# Fitting a minibinder to a bacterial single-stranded DNA-binding protein

The chemical problem at this site is that exposed aromatic rings sit among arginines and aspartates, beside a small polar loop. A binder has to cover the greasy parts without stranding charges or hydrogen-bonding groups away from water.

The target was a single-stranded DNA-binding protein from Actinomycetes, and the binder was a helical minibinder of 71 residues. Every structure and binding outcome here was predicted by computer, and none was measured.

Target sequence: MTAPTSRVRSQPPDEVVPYRNEVVLVGRLAAAVVERPLPSGDLLATWRLIVARPPATRTVAHGTAGVDTIDCRAWSSRVRRQSQRWEPGDVIELYGALRRRFWRSATGPASRYEVDVVTAHKFRADSRNRSGGSRRVSAAGGSPAPLRAWV

Starting binder: GKKELFEELQKLAKDMESKFYTKVVKEVGGDDFSDLFYLMNFILENTEDEEIKAKAREVAKKVRALRAAEQ

Predicted structure:
């Protein structure tokens, strides 16, 4: 006979499981951001971001466009107000979490994954390198950049 | 705080007595303001029970007040 089957791991049920849910995207705004009121009276902004794929992933034989179109939403008033100034084609960098959203459809329960955006801004290669000579990382503190800054 | 308000919303979702809505509550899973806003609006959009809706609106007011206090 086979060895006894262990149904669970040795871990206690309340042990904190390591986790990570971080999304970083850079892409082009597909269309103007839509902002709509919700039944609670809060506002929700939604948009789609067109993210290019590296050339090595392109499927030439089938005419694939070589992009991913990613659904994004924002609840934060700061991000919503920023998004009202964006125009189609603007390059946006955003940070957030991948979230599953549910709704009822004519054929029953449905869901999709969306990015729940925490911060976003128009992408600029030199946004942190103002060359006015007036601002540099302070030498007085010598503090290293936060380790997670590169992610 | 946010945890207690989330638990109130979970109880309301369970009162909707639907396997689908119970699953949604488990999938939303957190006490972050984004999760609270999503769940309370999910409830408001998916029930015709006016008592449940009224309670969800009361929670919504508390969520907005809590968010304002934390800013």
């Amino acid at each position: 006979m086979t060895a006894p089957t262990s149904r669970v791991r040795s871990q206690p049920p309340d042990e904190v499981v390591p986790y990570r849910n971080e999304v970083v995207l850079v892409g082009r705004l597909a269309a103007a951001v839509v902002e709509r009121p919700l039944p609670s009276g809060d506002l929700l902004a939604t948009w789609r971001l067109i993210v290019a794929r590296p050339p090595a992933t392109r499927t030439v034989a089938h005419g694939t466009a070589g992009v991913d179109t990613i659904d994004c939403r924002a609840w934060s008033s700061r991000v919503r107000r920023q998004s009202q100034r964006w125009e189609p084609g603007d390059v946006i960098e955003l940070y957030g979490a991948l979230r599953r959203r549910f709704w009822r459809s004519a054929t029953g329960p449905a869901s999709r994954y969306e990015v729940d955006v925490v911060t976003a801004h128009k992408f600029r290669a030199d946004s942190r390198n103002r060359s006015g000579g007036s601002r540099r990382v302070s030498a007085a503190g010598g503090s290293p950049a936060p380790l997670r800054a590169w992610v | 705080g946010k945890k207690e308000l989330f638990e109130e919303l979970q109880k309301l979702a369970k009162d909707m007595e639907s396997k689908f809505y119970t699953k949604v509550v488990k999938e939303v899973g957190g006490d972050d303001f984004s999760d609270l806003f999503y769940l309370m609006n999910f409830i408001l959009e998916n029930t015709e029970d006016e008592e449940i809706k009224a309670k969800a609106r009361e929670v919504a007011k508390k969520v907005r007040a809590l968010r304002a206090a934390e800013q």

In the starting model, binder helix 2 lay against the target strand carrying Arg100, Phe102 and Arg104. Helix 3 ran from that strand past the target's Trp75 to its Pro39 and Ser40 loop, which helix 4 also reached. The starting design served as the initial running best.

## The target's Ser40 loop

What N41D with L66E did, basically, was reduce predicted binding by a large margin. The binder's Asn41 had rested against the target's Leu38 and hydrogen-bonded to Ser40, including its backbone, while binder Leu66 had no steady contact. The variant could not be placed reliably on the target. Aspartate keeps asparagine's shape but cannot donate a hydrogen bond, which may have mattered, though L66E could have disturbed the binder's own fold.

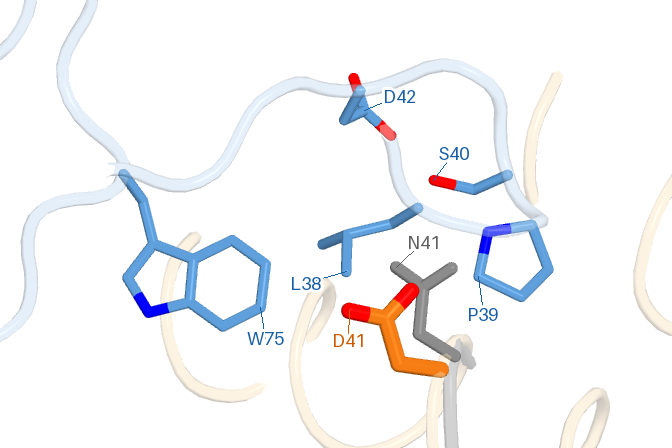
N41D overlaid on the earlier pose near target Leu38, Pro39, Ser40 and Asp42, with the old side chain gray, the new one orange and target residues blue. Only one of the repeated predictions is pictured each time, with dashes for its possible hydrogen bonds; the discussion ignores those that don't recur across predictions.

Relative to the running best, M40A with R57L strengthened the predicted association with the target. Binder position 40 gave up its contact with the target's Ser40, and Leu57 on helix 4 took up one that arginine had not made. Elsewhere, binder Val28 reached target Phe102, and binder Asp35 came near the like-charged target Asp116. Trimming the methionine may have made room for leucine beside the loop. Both swaps were carried forward.

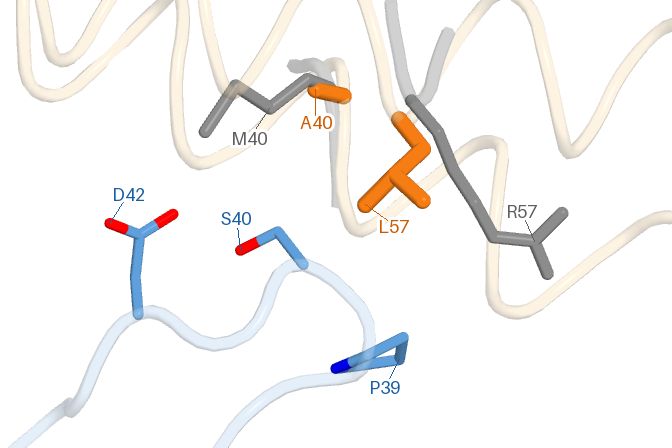
R57L and M40A beside target Pro39, Ser40 and Asp42.

## The target strand from Arg100 to Arg104

For the V24A and Y38Q variant, we'd expect binding to be much weaker than the running best's. Binder Val24 had touched the target's Phe102, while binder Tyr38 had lain against target Arg101 and hydrogen-bonded to the Phe102 backbone. No dependable pose emerged. Alanine offers less nonpolar surface, and glutamine cannot reproduce a ring's flat face, so either swap could have loosened the hold on this strand.

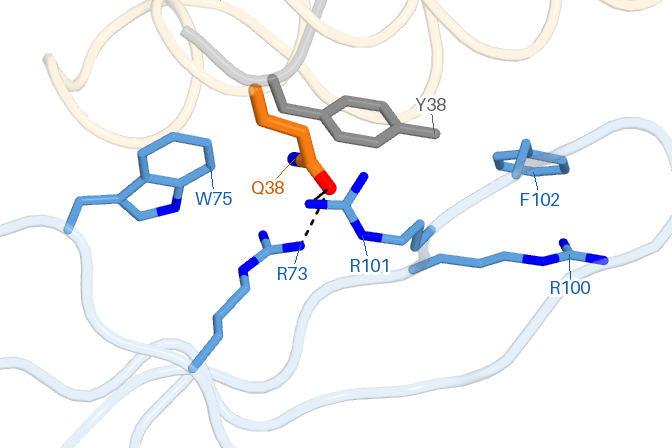
Y38Q near target Trp75, Arg100, Arg101 and Phe102.

The E27K and N41L variant's affinity was estimated to be far lower than that of the running best, and its placement was uncertain. Binder Glu27 had formed a salt bridge with target Arg100 and touched Phe102, and lysine would put a positive charge beside that arginine. Leucine at binder position 41 could make no side-chain hydrogen bonds to target Ser40. Either liability might explain the result.

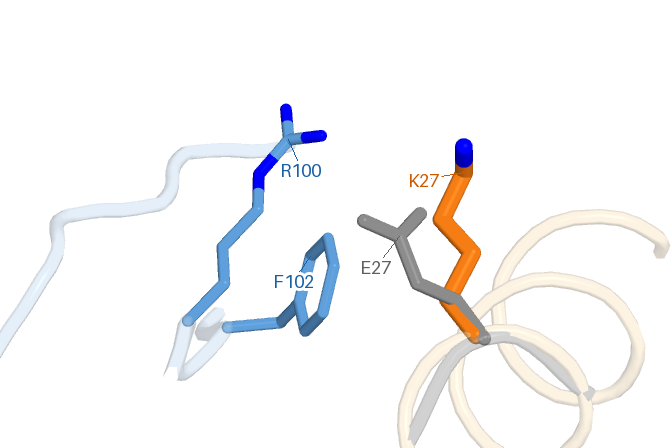
E27K overlaid on the earlier pose beside target Arg100 and Phe102.

Against the target, the E27V and Y38F form was predicted to perform far worse than the running best. Valine removed the binder's charge partner for target Arg100, and phenylalanine kept the ring at binder position 38 but lacked the hydroxyl that probably bonded to the target's Phe102 backbone. The model found no convincing arrangement, suggesting that nonpolar bulk alone was not enough at one or both positions.

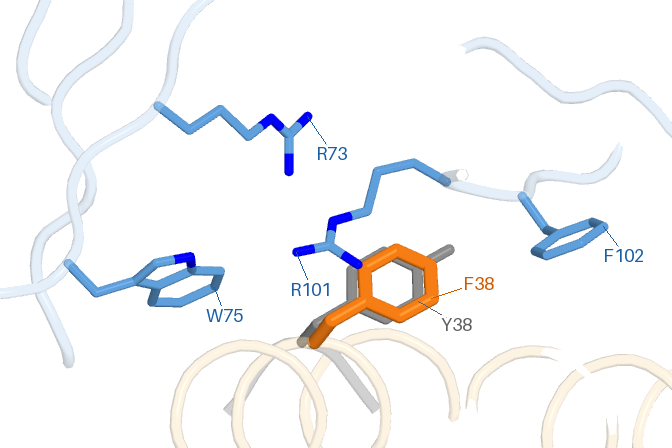
Y38F near target Arg73, Trp75, Arg101 and Phe102.

Here N46Y with R64I lowered predicted binding sharply. Binder Asn46 had only grazed target Arg104, whereas binder Arg64, over on helix 4, had made a salt bridge to target Asp42 and a hydrogen bond to the Ser40 backbone. Isoleucine can do neither, making it the more obvious suspect. Without a trustworthy pose, though, crowding by the new tyrosine could not be excluded.

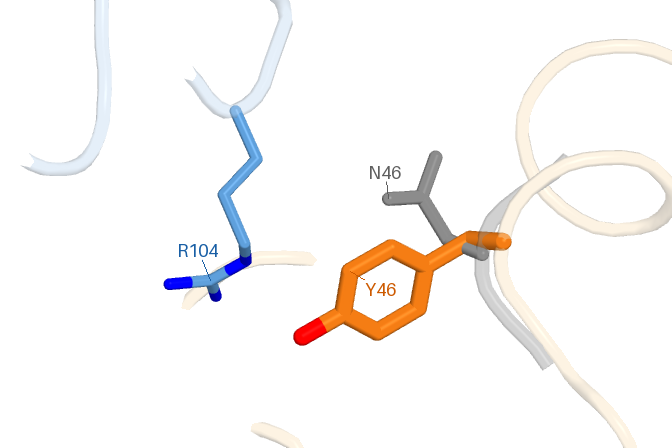
N46Y overlaid on the earlier pose next to target Arg104.

What Y21R with L44N did was cut predicted binding severely, leaving no credible model of the complex. Binder Tyr21 had hydrogen-bonded to target Arg104, so the swap would set arginine against arginine. Binder Leu44 had covered the target's Pro39 and Ser40, and a polar asparagine is probably a poorer match for a proline ring.

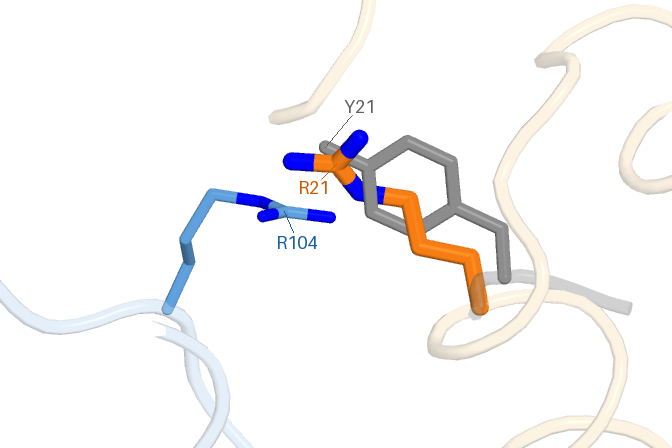
Y21R overlaid on the earlier pose next to target Arg104.

Relative to the running best, F20M with E27D weakened the modelled association. Binder Met20 kept the phenylalanine's contacts with target Phe102, Arg104 and Pro109 and added Trp103. Binder Asp27 still touched Phe102 but lost the salt bridge to Arg100, plausibly because it is a carbon shorter than glutamate. Binder Val28 also left Phe102. New contacts from binder Lys23, Asn46 and Arg67 apparently did not compensate.

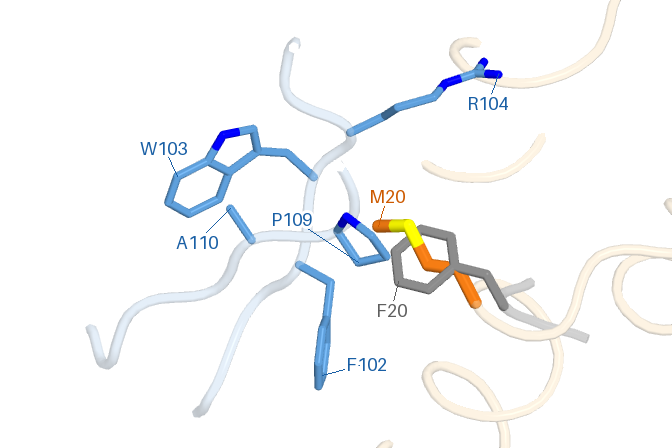
F20M among target Phe102, Trp103, Arg104 and Pro109.

## Binder helix 3 and the target's Asp116

For the V24I and S34R variant, we'd expect far weaker binding than the running best's. Binder Ile24 still met target Phe102, and binder Arg34 still met Trp75. However, the hydrogen bond from binder Ser34 to target Asp116 disappeared, as did the salt bridge from binder Asp32 to target Arg99. Arginine beside an aspartate sounds attractive, but no salt bridge formed there, perhaps because it was too long for the space.

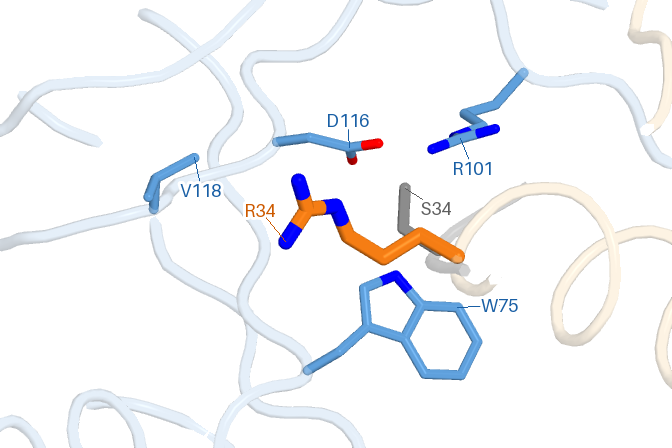
S34R near target Trp75, Arg101, Asp116 and Val118.

The Y38D and N41D variant's affinity was estimated to be well below that of the running best, with no reliable docked structure. The swaps removed the binder's ring from target Arg101 and its amide from target Ser40. They also put acids on neighboring turns of helix 3, facing a surface that already carried Asp42 and Asp116, so repulsion may have added to the cost.

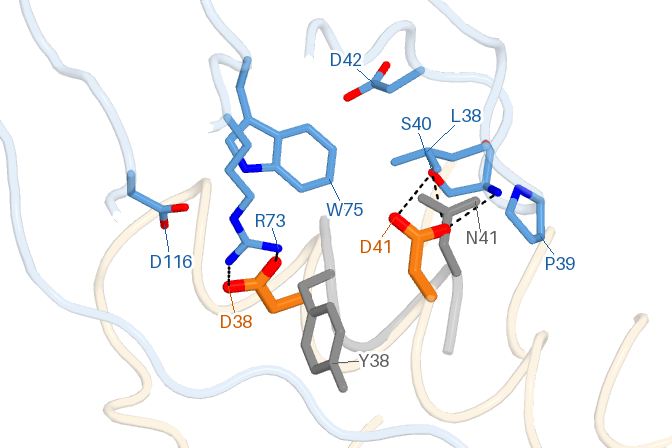
N41D and Y38D with target Ser40, Asp42, Arg73, Trp75 and Asp116.

Against the target, the F20Y and N41D form performed far worse than the running best in the prediction. Binder Phe20 had sat against target Phe102, Arg104 and Pro109, and binder Asn41 had bonded to Ser40, but this variant's position was unresolved. Every variant carrying N41D had behaved this way, which pointed toward the aspartate without clearing the tyrosine.

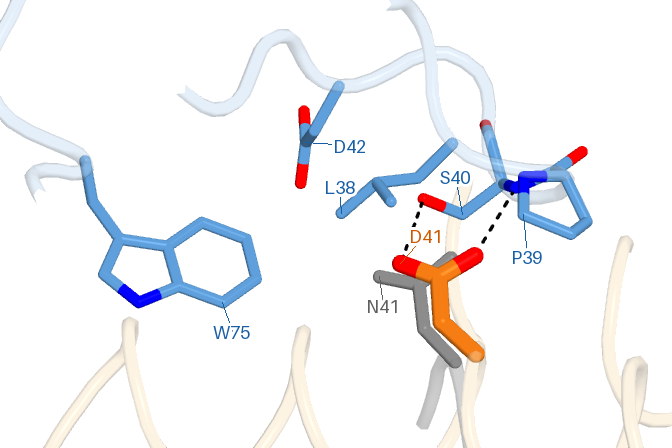
N41D near target Leu38, Pro39, Ser40 and Asp42.

Here D35N with F37V raised predicted binding. Binder Asp35 had formed salt bridges with target Arg99 and Arg101 but also sat close to Asp116. Asparagine gave up those bridges, hydrogen-bonded to Arg101 and removed the like-charge pairing. Binder Val37 kept the phenylalanine's contact with target Asp42 but lost Trp75. A neutral group may suit this patch of mixed charges, although the smaller valine could also have eased the fit. Both swaps joined the running best.

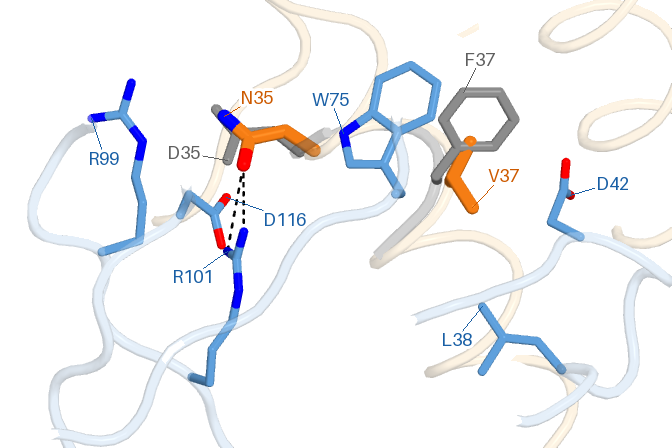
F37V and D35N with target Asp42, Trp75, Arg99, Arg101 and Asp116.

## The target's Phe102 and Pro39 patches

What F20Y with V28E did, basically, was reduce predicted binding a great deal. Binder Tyr20 held on to target Pro109 but lost Phe102 and Arg104, perhaps because the hydroxyl forced the ring to shift. Binder Glu28 still touched Phe102, but it brought a charge to an aromatic surface that valine had covered with hydrocarbon.

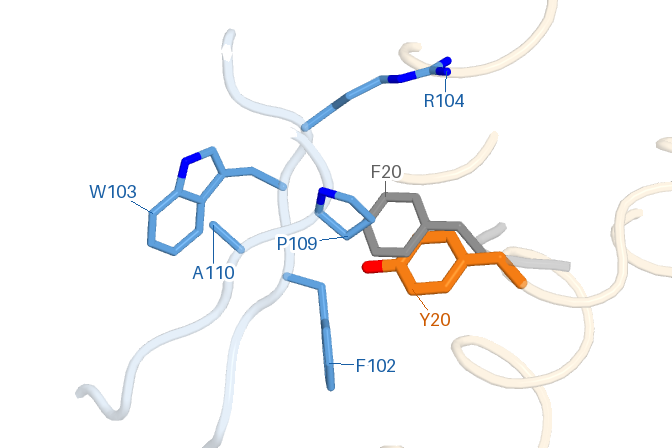
F20Y beside target Phe102, Trp103, Arg104 and Pro109.

Relative to the running best, N41T with E45I greatly weakened the computed association, and the pose became unreliable. Binder Asn41 had been bonded to target Ser40, and binder Glu45 had rested against Pro39. Threonine can hydrogen-bond, but it has less reach than asparagine. Both new residues also branch close to the backbone, which may have strained helix 3.

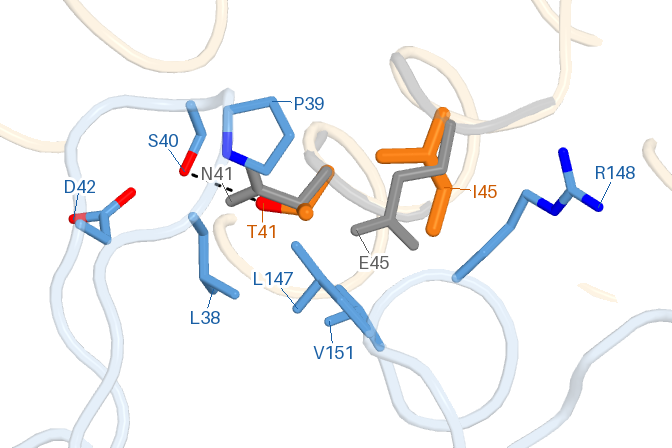
N41T and E45I near target Leu38, Pro39, Ser40 and Asp42.

For the F20L and F42Y variant, we'd expect binding to fall far short of the running best's. Binder Leu20 kept the old contacts and added target Trp103, but binder Tyr42 only skimmed the Phe102 that phenylalanine had pressed against. Binder Val28 lost Phe102 too, and binder Tyr21 lost its hydrogen bond to target Arg104. Despite new contacts from binder Lys23, Ala60 and Arg64, the cluster around the target's ring seemed to fit less well.

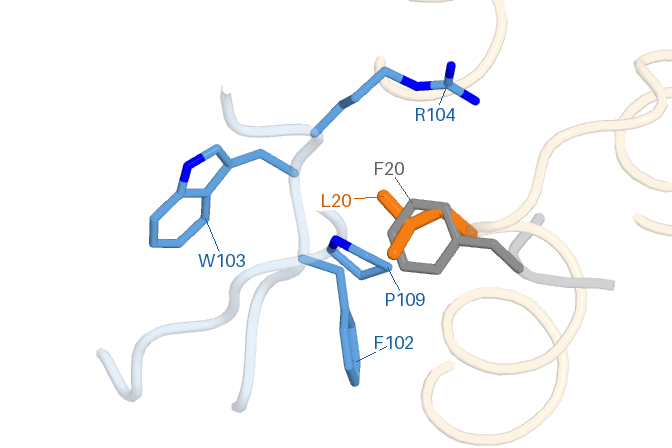
F20L among target Phe102, Trp103, Arg104 and Pro109.

## The target's Trp75 and the neighboring loop

The Q10L and R67H variant's affinity was estimated to be higher than that of the running best. Binder Arg67 had just brushed target Trp75 and Ser76, whereas histidine settled against Trp75 as binder Ser34 lost contact with it. A compact ring may suit the tryptophan better than a long, mobile arginine. Binder position 10 had no steady target contact before or after, but leucine might have stabilized helix 1, so the credit could not be assigned. Both swaps were kept.

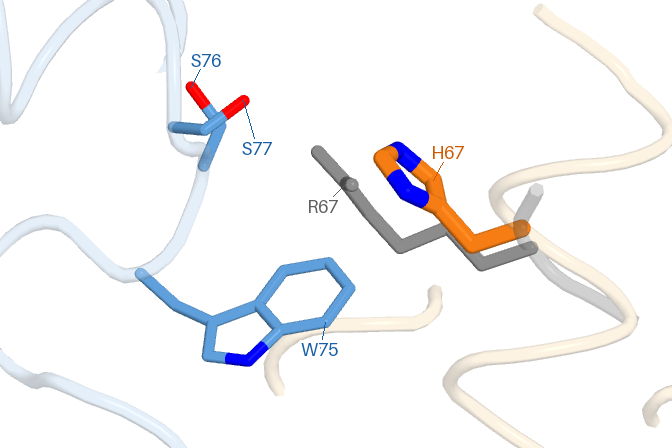
R67H beside target Trp75, Ser76 and Ser77.

Against the target, the D32T and L44T form was predicted to perform worse than the running best. Binder Thr32 escaped the like charge of target Asp116 but gave up the salt bridge to Arg99. Binder Thr44 kept target Pro39 but lost Ser40, and binder Asn41 also fitted less closely against Ser40, although binder Leu57 gained Pro39. The lost ion pair and thinner coverage of the loop were both plausible costs.

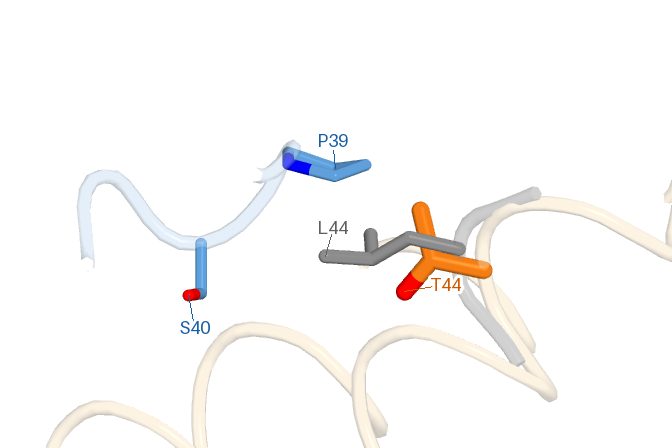
L44T beside target Pro39 and Ser40.

Here N46W with R64K lowered predicted binding steeply. Binder Lys64 preserved the salt bridge to target Asp42 but lost arginine's close packing there and its hydrogen bond to the Ser40 backbone. Arginine's broad, forked tip can serve neighboring acceptors more easily than lysine's. Binder Trp46 reached target Trp103, Arg104 and Pro109, but binder Phe20 lost Arg104, so the big ring may have displaced a useful contact.

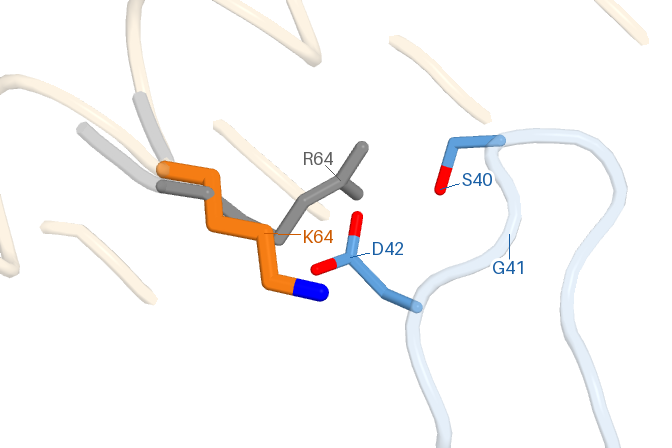
R64K near target Ser40, Gly41 and Asp42.

What E27D with N41A did was reduce predicted binding heavily, with no pose that could be trusted. Binder Glu27 had paired with target Arg100, a link that aspartate had failed to make in an earlier variant. Binder Asn41 had nestled against target Leu38, Pro39 and Ser40, and alanine could neither fill that space nor supply its hydrogen bonds.

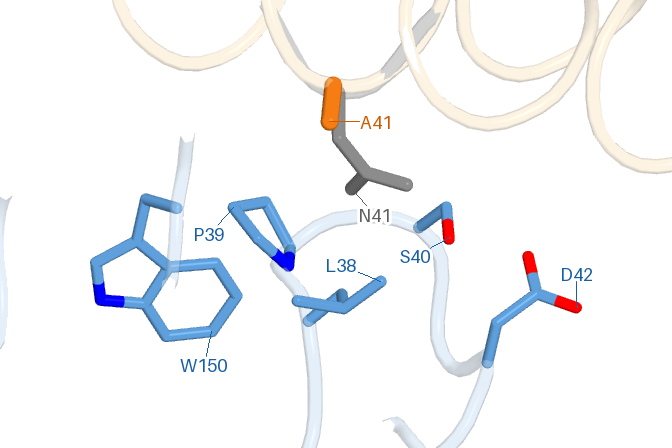
N41A overlaid on the earlier pose near target Leu38, Pro39, Ser40 and Asp42.

## The interface as a whole

The best design overall carried Q10L, D35N, F37V, M40A, R57L and R67H. It was predicted to bind far better than the starting design, with a confidently modelled interface.

Final binder: GKKELFEELLKLAKDMESKFYTKVVKEVGGDDFSNLVYLANFILENTEDEEIKAKALEVAKKVRALHAAEQ

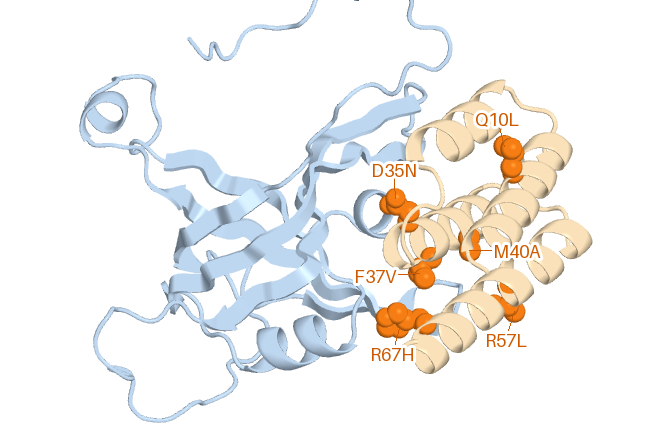
The final complex, with the target pale blue, the binder pale orange and side chains that differ from the start shown as orange spheres.

Because the swaps came in pairs, the preferences at individual positions are inferences. At the target's Ser40 loop, the predictions favored binder Asn41 for its neutral, hydrogen-bonding amide and Arg64 for linking the loop backbone to target Asp42. They favored leucines at binder positions 44 and 57 to cover the loop, with a small alanine at 40.

Around the target's Phe102, they favored a nonpolar cluster of binder Phe20, Val24, Val28 and Phe42, with Tyr38 bonding to the target backbone and Tyr21 against target Arg104. Binder Glu27 had the length to reach target Arg100, and Asp32 paired with target Arg99. Near the target's Asp116, small neutral polar residues at binder positions 34 and 35 were preferred, while Val37 and His67 met target Trp75 in the final model.

The predictions argued against replacing binder Asn41 or Arg64, shortening or removing the acid at 27, adding hydroxyls or charges to the nonpolar cluster, and putting large rings at 46. They also disfavored positive charges facing the target's arginines. Overall, they favored keeping the starting hydrogen bonds to the target's backbone and refining the side chains around them.